# A nanobody against a HIT domain-containing protein

Let's begin with a leucine. It sits on a strand of our target, a HIT domain-containing protein, and all three binding loops of our nanobody gather around it.

Here is the target: MAYIQGENKPSGPGADDGCPFCSIASKSDEDGLILRRGERVYAVLNLYPYTGGHLMTVPYRHVADYTDLTAEETAELAELTKQAMAALRTASGAQGFNLGINQGMAAGAGIAAHLHQHVVPAGAATPISSP

And here is the starting nanobody: EVKLVESGGGLVQPGGSLRLSCAASGFIIFIYNIGWYRQTPGKQRDLVADINIFGRTFYGDSVKGRFTISRDNTKNTVYLQMNSLKPEDTAVYYCAAARFFDPEYPYWGQGTQVTVSS

Modelled complex:
């Protein structure tokens, strides 16, 4: 099998053309709301949060299929996600987490062409339950 | 480059109120966690309140219900509204900032004195 690159949408020829996650990666941390940059992956604040504390871990490479991640990308994505969960727990007292990638439009991905993992705290701060 | 300047401290009677301000320059507070700490002589700095990048707040037990932390991103400033002040609240109050992933606050202001006495 030849080297597999993620499928690009028909809308753009380049990695950062029309892709919000490629565009975010090229911005300053403040403009892109980037919380940490790793070598192959980054953590970013979700600008469309439906709950507080929602962030994403995202590979720099424009790749749509989880099975096309390199071993190094997969390891870095997992490690950055662990760091994000620890930071969310410290900052907000999260009692649980939802971690997930919606791969493809059928799974509800808003941006199907570029993998992004949601990191969503549950029971953050003074949890849903009373003291 | 990251700079924090506290203001609003002073002398106030028990039961009174003060509002502290923490003006940030050299960075945009939107992607920083911001905290207020206080220190009395001979003691370590204690967390008073903080507000994270998601707008969630935390308060120390001794100030809960009396103090309110808030953020104004358009003024790049964080506030601490202190109501029902007690002599025990007398301290130097420090503003501190950290990136979301920092385990501790690396950036600190110079502090502002709050004195609660008659």
């Amino acid at each position: 099998m030849a080297y597999i690159q993620g499928e690009n949408k028909p809308s753009g020829p380049g990695a950062d053309d029309g892709c919000p996650f490629c565009s975010i990666a090229s911005k300053s941390d403040e403009d892109g709301l980037i919380l940490r940059r790793g070598e192959r992956v980054y953590a970013v604040l979700n600008l469309y949060p439906y709950t507080g504390g929602h962030l994403m871990t995202v590979p720099y490479r424009h790749v749509a299929d989880y099975t096309d991640l390199t071993a190094e990308e997969t390891a870095e994505l997992a490690e950055l996600t662990k760091q994000a969960m620890a930071a969310l727990r410290t900052a907000s007292g999260a009692q649980g987490f939802n971690l997930g990638i919606n791969q493809g439009m059928a799974a509800g991905a808003g941006i199907a062409a570029h993998l992004h993992q949601h990191v969503v705290p549950a029971g953050a701060a003074t949890p849903i339950s009373s003291p | 480059e990251v700079k924090l300047v506290e203001s609003g401290g002073g002398l106030v009677q028990p039961g009174g109120s003060l509002r502290l301000s923490c003006a940030a320059s050299g960075f945009i507070i939107f992607i920083y966690n911001i905290g207020w700490y206080r220190q009395t002589p001979g003691k370590q700095r204690d967390l008073v309140a903080d507000i994270n990048i998601f707008g969630r707040t935390f308060y120390g037990d001794s100030v809960k219900g009396r103090f309110t932390i808030s953020r104004d991103n358009t003024k790049n400033t964080v506030y601490l509204q202190m109501n029902s002040l007690k002599p025990e609240d007398t301290a130097v109050y420090y503003c501190a900032a950290a990136r979301f992933f920092d385990p501790e606050y690396p950036y600190w202001g110079q502090g502002t004195q709050v004195t609660v006495s008659s």

Every structure and outcome we discuss is computed, and none comes from an experiment. Numbering is sequential along each chain, with no antibody scheme.

That leucine is target L35. Against it lie the binder's I31 from CDR1, I53 from CDR2, and F100 and F101 from CDR3. Nearby, target D29, E30 and D31 form an acidic helical stretch. We compare each mutant with the incumbent, the best design so far.

## 1. R99Y + F101V

We first try R99Y + F101V, and predicted binding is far weaker. In the incumbent, binder R99 forms a salt bridge with target D29 and hydrogen-bonds to the backbone of I34 and L35. Binder F101 nestles among target L35, R36, A43, Q83, A84 and A87. Tyrosine lacks the charge and valine the reach, so either could be responsible. The mutant has no reliable pose, and we keep the starting design.

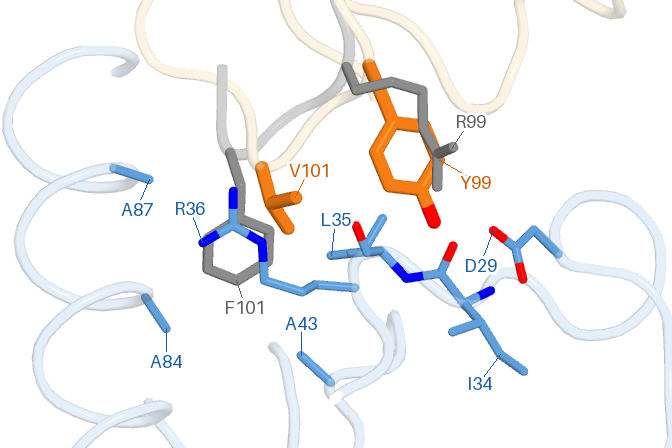
F101V and R99Y are laid onto the earlier pose near target D29, L35 and A87, with old side chains gray, new ones orange and target residues blue. In every panel, a dashed line is a polar contact in that particular model; only those that persist from model to model count as bonds in the text.

## 2. R56Y + F100I + F101L

R56Y + F100I + F101L weakens predicted binding sharply. Binder R56, in CDR2, ordinarily touches target S92, while F100 covers a nonpolar patch of target L35, L55, A87, L88 and A91. Both CDR3 replacements stay hydrophobic, which hints that size and shape matter too, although the new contacts are uncertain and R56Y may contribute.

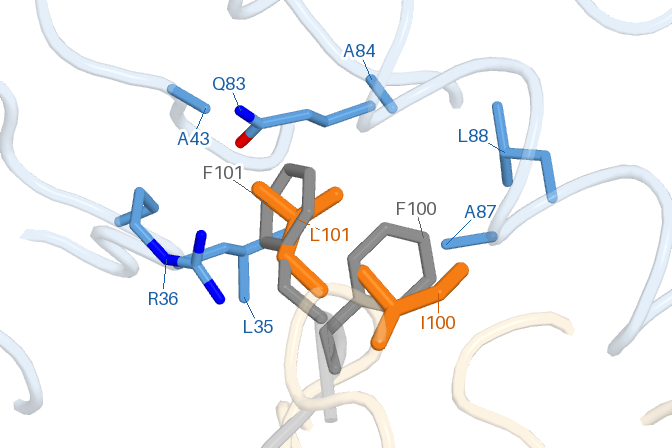
F101L and F100I appear with target L35, A84, A87 and L88.

## 3. R99S + F101Y

With R99S + F101Y, predicted binding is much weaker. No dependable pose emerges, so we reason from the incumbent. Serine is presumably too short to replace arginine's bonds to the target, and tyrosine brings a hydroxyl into a largely nonpolar pocket. We cannot separate these effects.

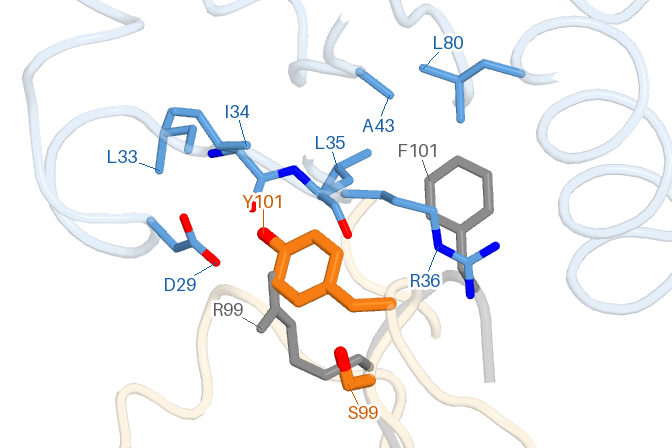
F101Y and R99S are overlaid on the earlier pose beside target D29, I34, L35 and A43.

## 4. I31L + I53L + F100N

Next comes I31L + I53L + F100N, predicted to bind far more weakly. Binder I31 normally lies across target D29, E30, L33 and L35, and binder I53 also meets that last leucine. Their substitutions change only branching, whereas asparagine puts an amide against the nonpolar patch. That makes F100N the natural suspect, though we have no trustworthy structure to check.

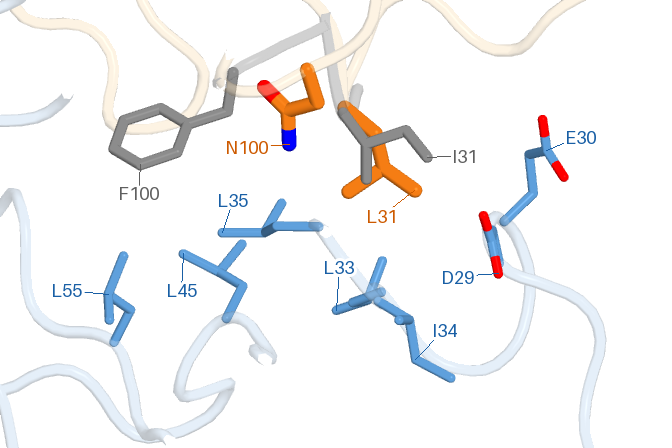
F100N and I31L are placed on the earlier pose with target E30, L33, L35 and L55.

## 5. R56F + R99N

For R56F + R99N, predicted binding is weaker. Phenylalanine might still touch target S92, but asparagine cannot make a salt bridge with target D29. The loss is milder than in the earlier mutants lacking binder R99, and the uncertain pose does not tell us why.

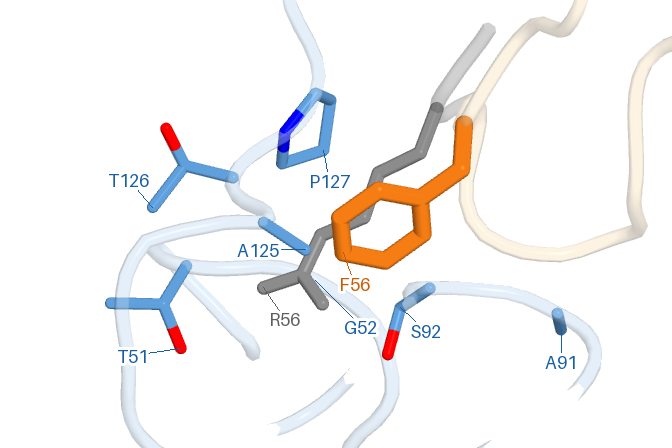
R56F is shown near target A91, S92 and T126.

## 6. I31N + F54H + F100Y

I31N + F54H + F100Y leaves predicted binding far weaker. The incumbent's F54, in CDR2, rests on target L45, G52, G53 and L88, where the glycines let a flat ring approach the backbone. Each substitution adds polarity beside target leucines, plausibly making burial more costly. The mutant's own contacts are unresolved.

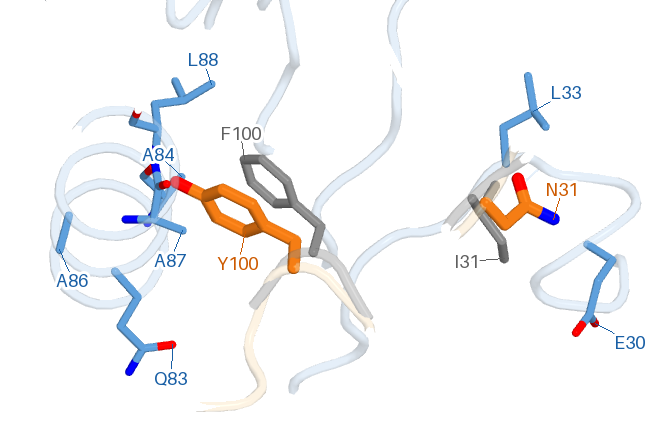
F100Y and I31N are superimposed on the earlier pose near target E30, L33, A87 and L88.

## 7. F30I + F100L + E104D

Now take F30I + F100L + E104D: predicted binding is about unchanged. In CDR1, binder I30 keeps target L33 but gives up L45. Binder L100 retains only target A87, and position 104 makes no lasting contact before or after. Meanwhile, binder I53 picks up target L45 and binder F54 picks up target H54, which may compensate. So the ring at 100 is dispensable in this combination, but we carry none of these substitutions forward.

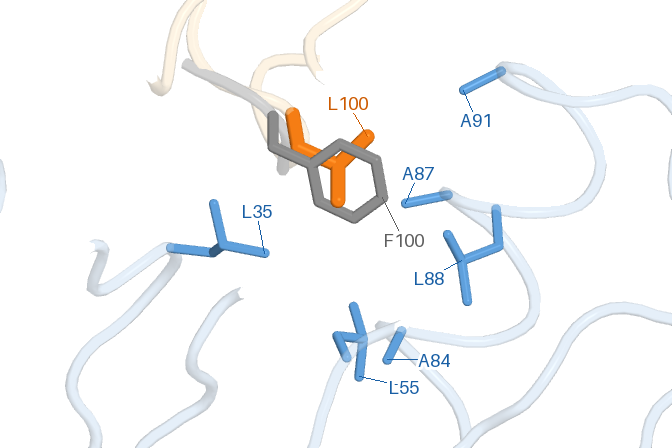
F100L is drawn among target L35, L55, A87 and A91.

## 8. R56T + F100L

The pair R56T + F100L gives weaker predicted binding. We have just seen that leucine tolerated, so its company seems to matter. Threonine may serve less well beside target S92, or leucine may need the previous mutant's other substitutions. Without a credible pose, we cannot choose.

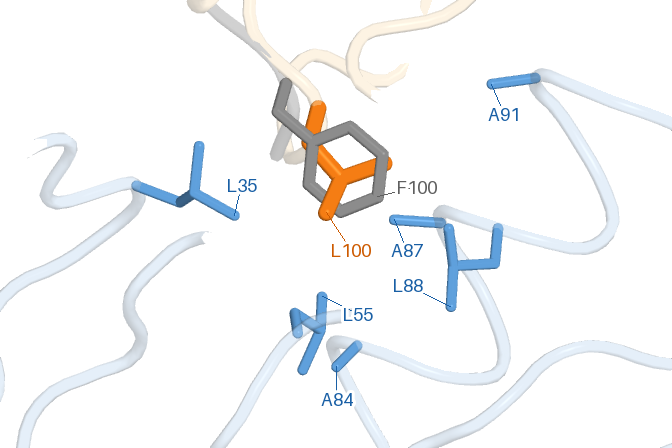
F100L is seen with target L35, A87 and L88.

## 9. F30Y + I31N + F101T

When we make F30Y + I31N + F101T, predicted binding weakens greatly. Both CDR1 residues that met target L33 become more polar, and small threonine probably cannot span the target's strands and helix as binder F101 does. This is inference, since the mutant cannot be placed reliably.

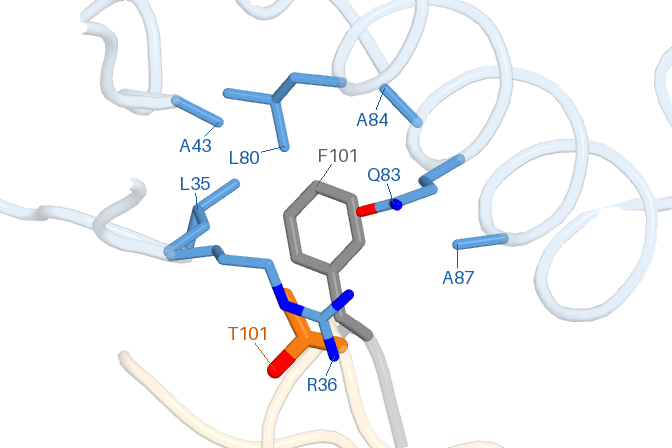
F101T is set onto the earlier pose among target L35, R36, A43 and Q83.

## 10. F54V + F100N

F54V + F100N is predicted to bind much more weakly. In the incumbent, both rings touch target L88, one from CDR2 and one from CDR3. Shrinking one and making the other polar likely strips away much of that hydrophobic cover, though the new arrangement is unclear.

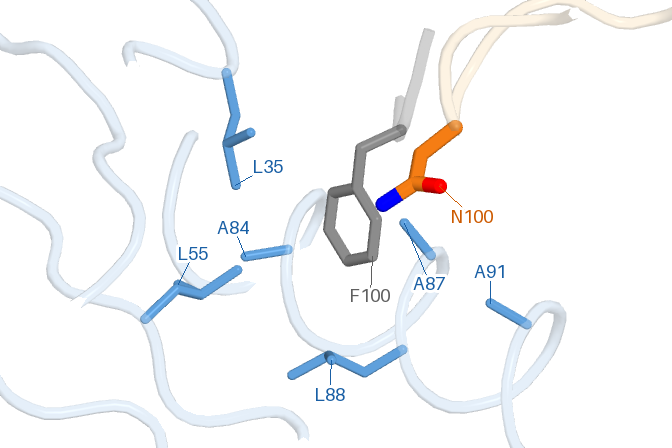
F100N is mapped onto the earlier pose beside target L35, L55 and L88.

## 11. F30L + R56S + F101E

From F30L + R56S + F101E we get far weaker predicted binding. The side chains facing target L33 and S92 shrink, and glutamate replaces the ring beside target A43, A84 and A87. Burying a charge among alanines should be expensive, but we have neither a firm pose nor that substitution alone.

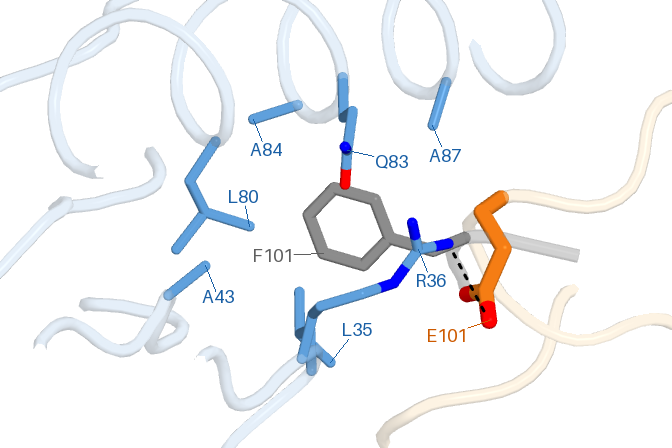
F101E is displayed with target R36, A43, A84 and A87.

## 12. F54I + F101L

Consider F54I + F101L, for which predicted binding is far weaker. Both positions remain greasy, yet the complex is no longer well defined. Smaller, branched side chains probably cannot reproduce the broad ring contacts around target G53, target A84, or both.

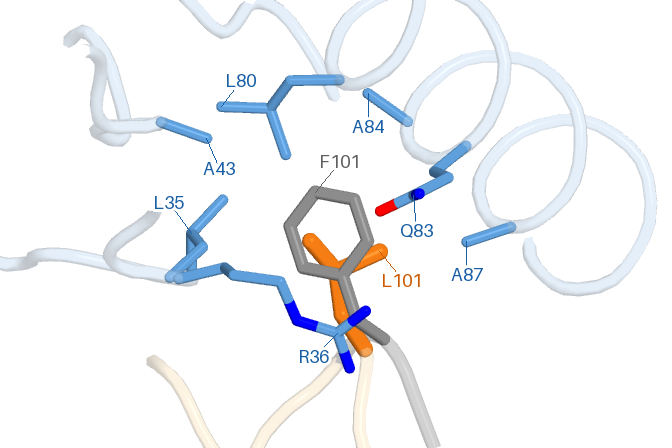
F101L is pictured near target L35, A43, Q83 and A84.

## 13. I28K + F30I + R56I

With I28K + F30I + R56I, predicted binding is far stronger. Binder I28 simply leaned on target E30. Lysine keeps that contact, adds a backbone hydrogen bond to E30 and forms a salt bridge with target D31. Binder I30 holds target L33 while binder I53 takes over target L45, and binder I56 touches target S92 as arginine did.

The new charge pair is an attractive explanation, especially as F30I also appeared in a neutral mutant, but no substitution is isolated. All three go forward in the new incumbent.

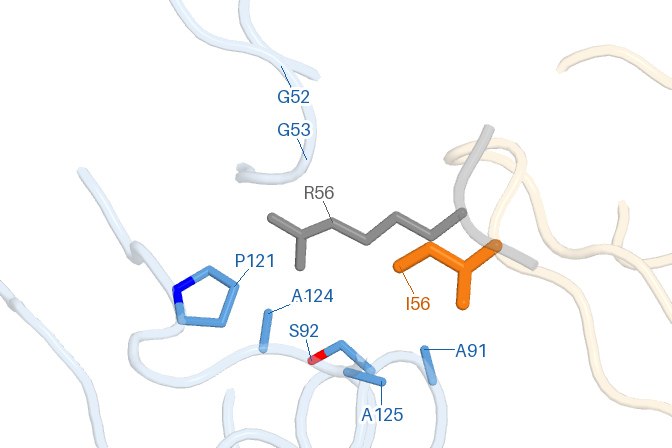
R56I is shown with target G52, G53, A91 and S92.

## 14. F27R + F58K

Adding F27R + F58K makes predicted binding stronger. In CDR1, binder F27 only grazed target E30, whereas arginine settles against it, though without a salt bridge. Position 58 in CDR2 has no persistent contact either way, and binder I53 lets go of target L45. Extra positive charge may suit the acidic stretch, but the contacts explain the gain only partly. Both substitutions join the incumbent.

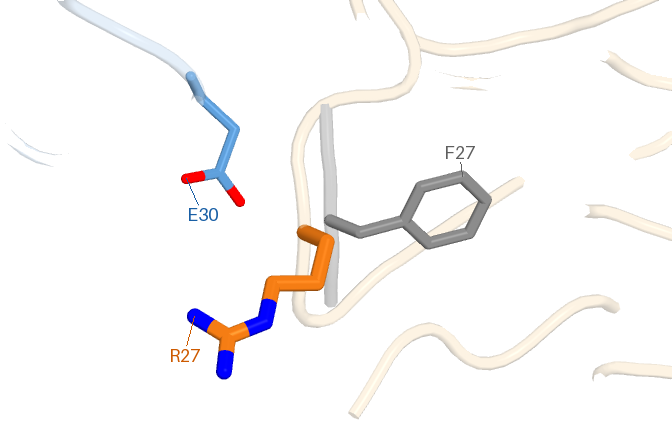
F27R appears beside target E30.

## 15. F54W + R99Q + F101Y

F54W + R99Q + F101Y makes predicted binding much weaker. Glutamine gives up the charge that pairs with target D29. Tryptophan may crowd the space by target L45, G53, L88 and A91, and tyrosine's hydroxyl may fit poorly near target A43. No convincing pose distinguishes these possibilities, and the incumbent stays.

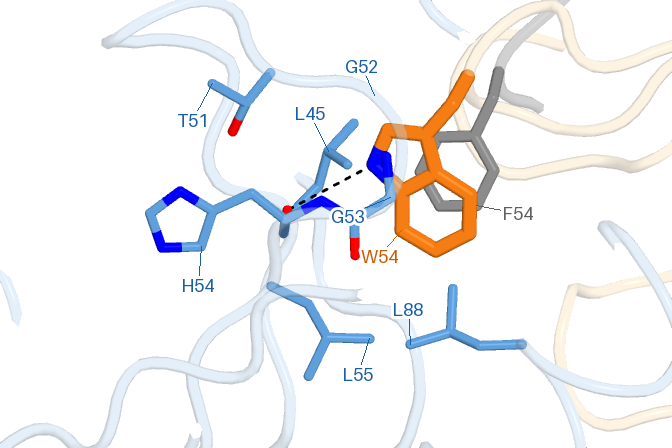
F54W is drawn among target L45, G53 and L88.

## What this target wants

Our best design is the start plus F27R + I28K + F30I + R56I + F58K. Its predicted binding is far stronger than the start's, and its interface is modelled with moderate confidence.

Here is its sequence: EVKLVESGGGLVQPGGSLRLSCAASGRKIIIYNIGWYRQTPGKQRDLVADINIFGITKYGDSVKGRFTISRDNTKNTVYLQMNSLKPEDTAVYYCAAARFFDPEYPYWGQGTQVTVSS

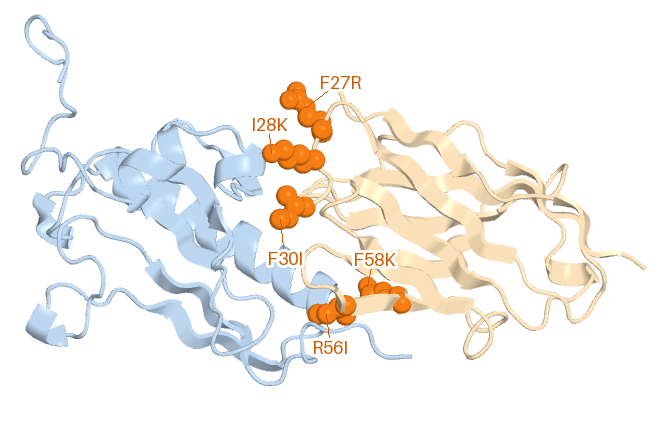
The whole final complex shows the target in pale blue, the binder in pale orange and side chains that differ from the start as orange spheres.

The predictions favor a hydrophobic core around target L35 and L88, supplied by binder I31, I53, F54, F100 and F101. Beside it they favor binder R99, which engages both target D29 and the nearby backbone. Every mutant that changes binder position 54, 99 or 101 fares worse, although always alongside other substitutions. Leucine at 100 is tolerated in only one combination.

At the edges, the predictions favor long, positive side chains at binder 27 and 28, facing target E30 and D31, and they accommodate isoleucine at binder 30 and 56. They argue against removing the charge at 99, shrinking the rings at 54 and 101, or putting polar or charged groups into the hydrophobic core.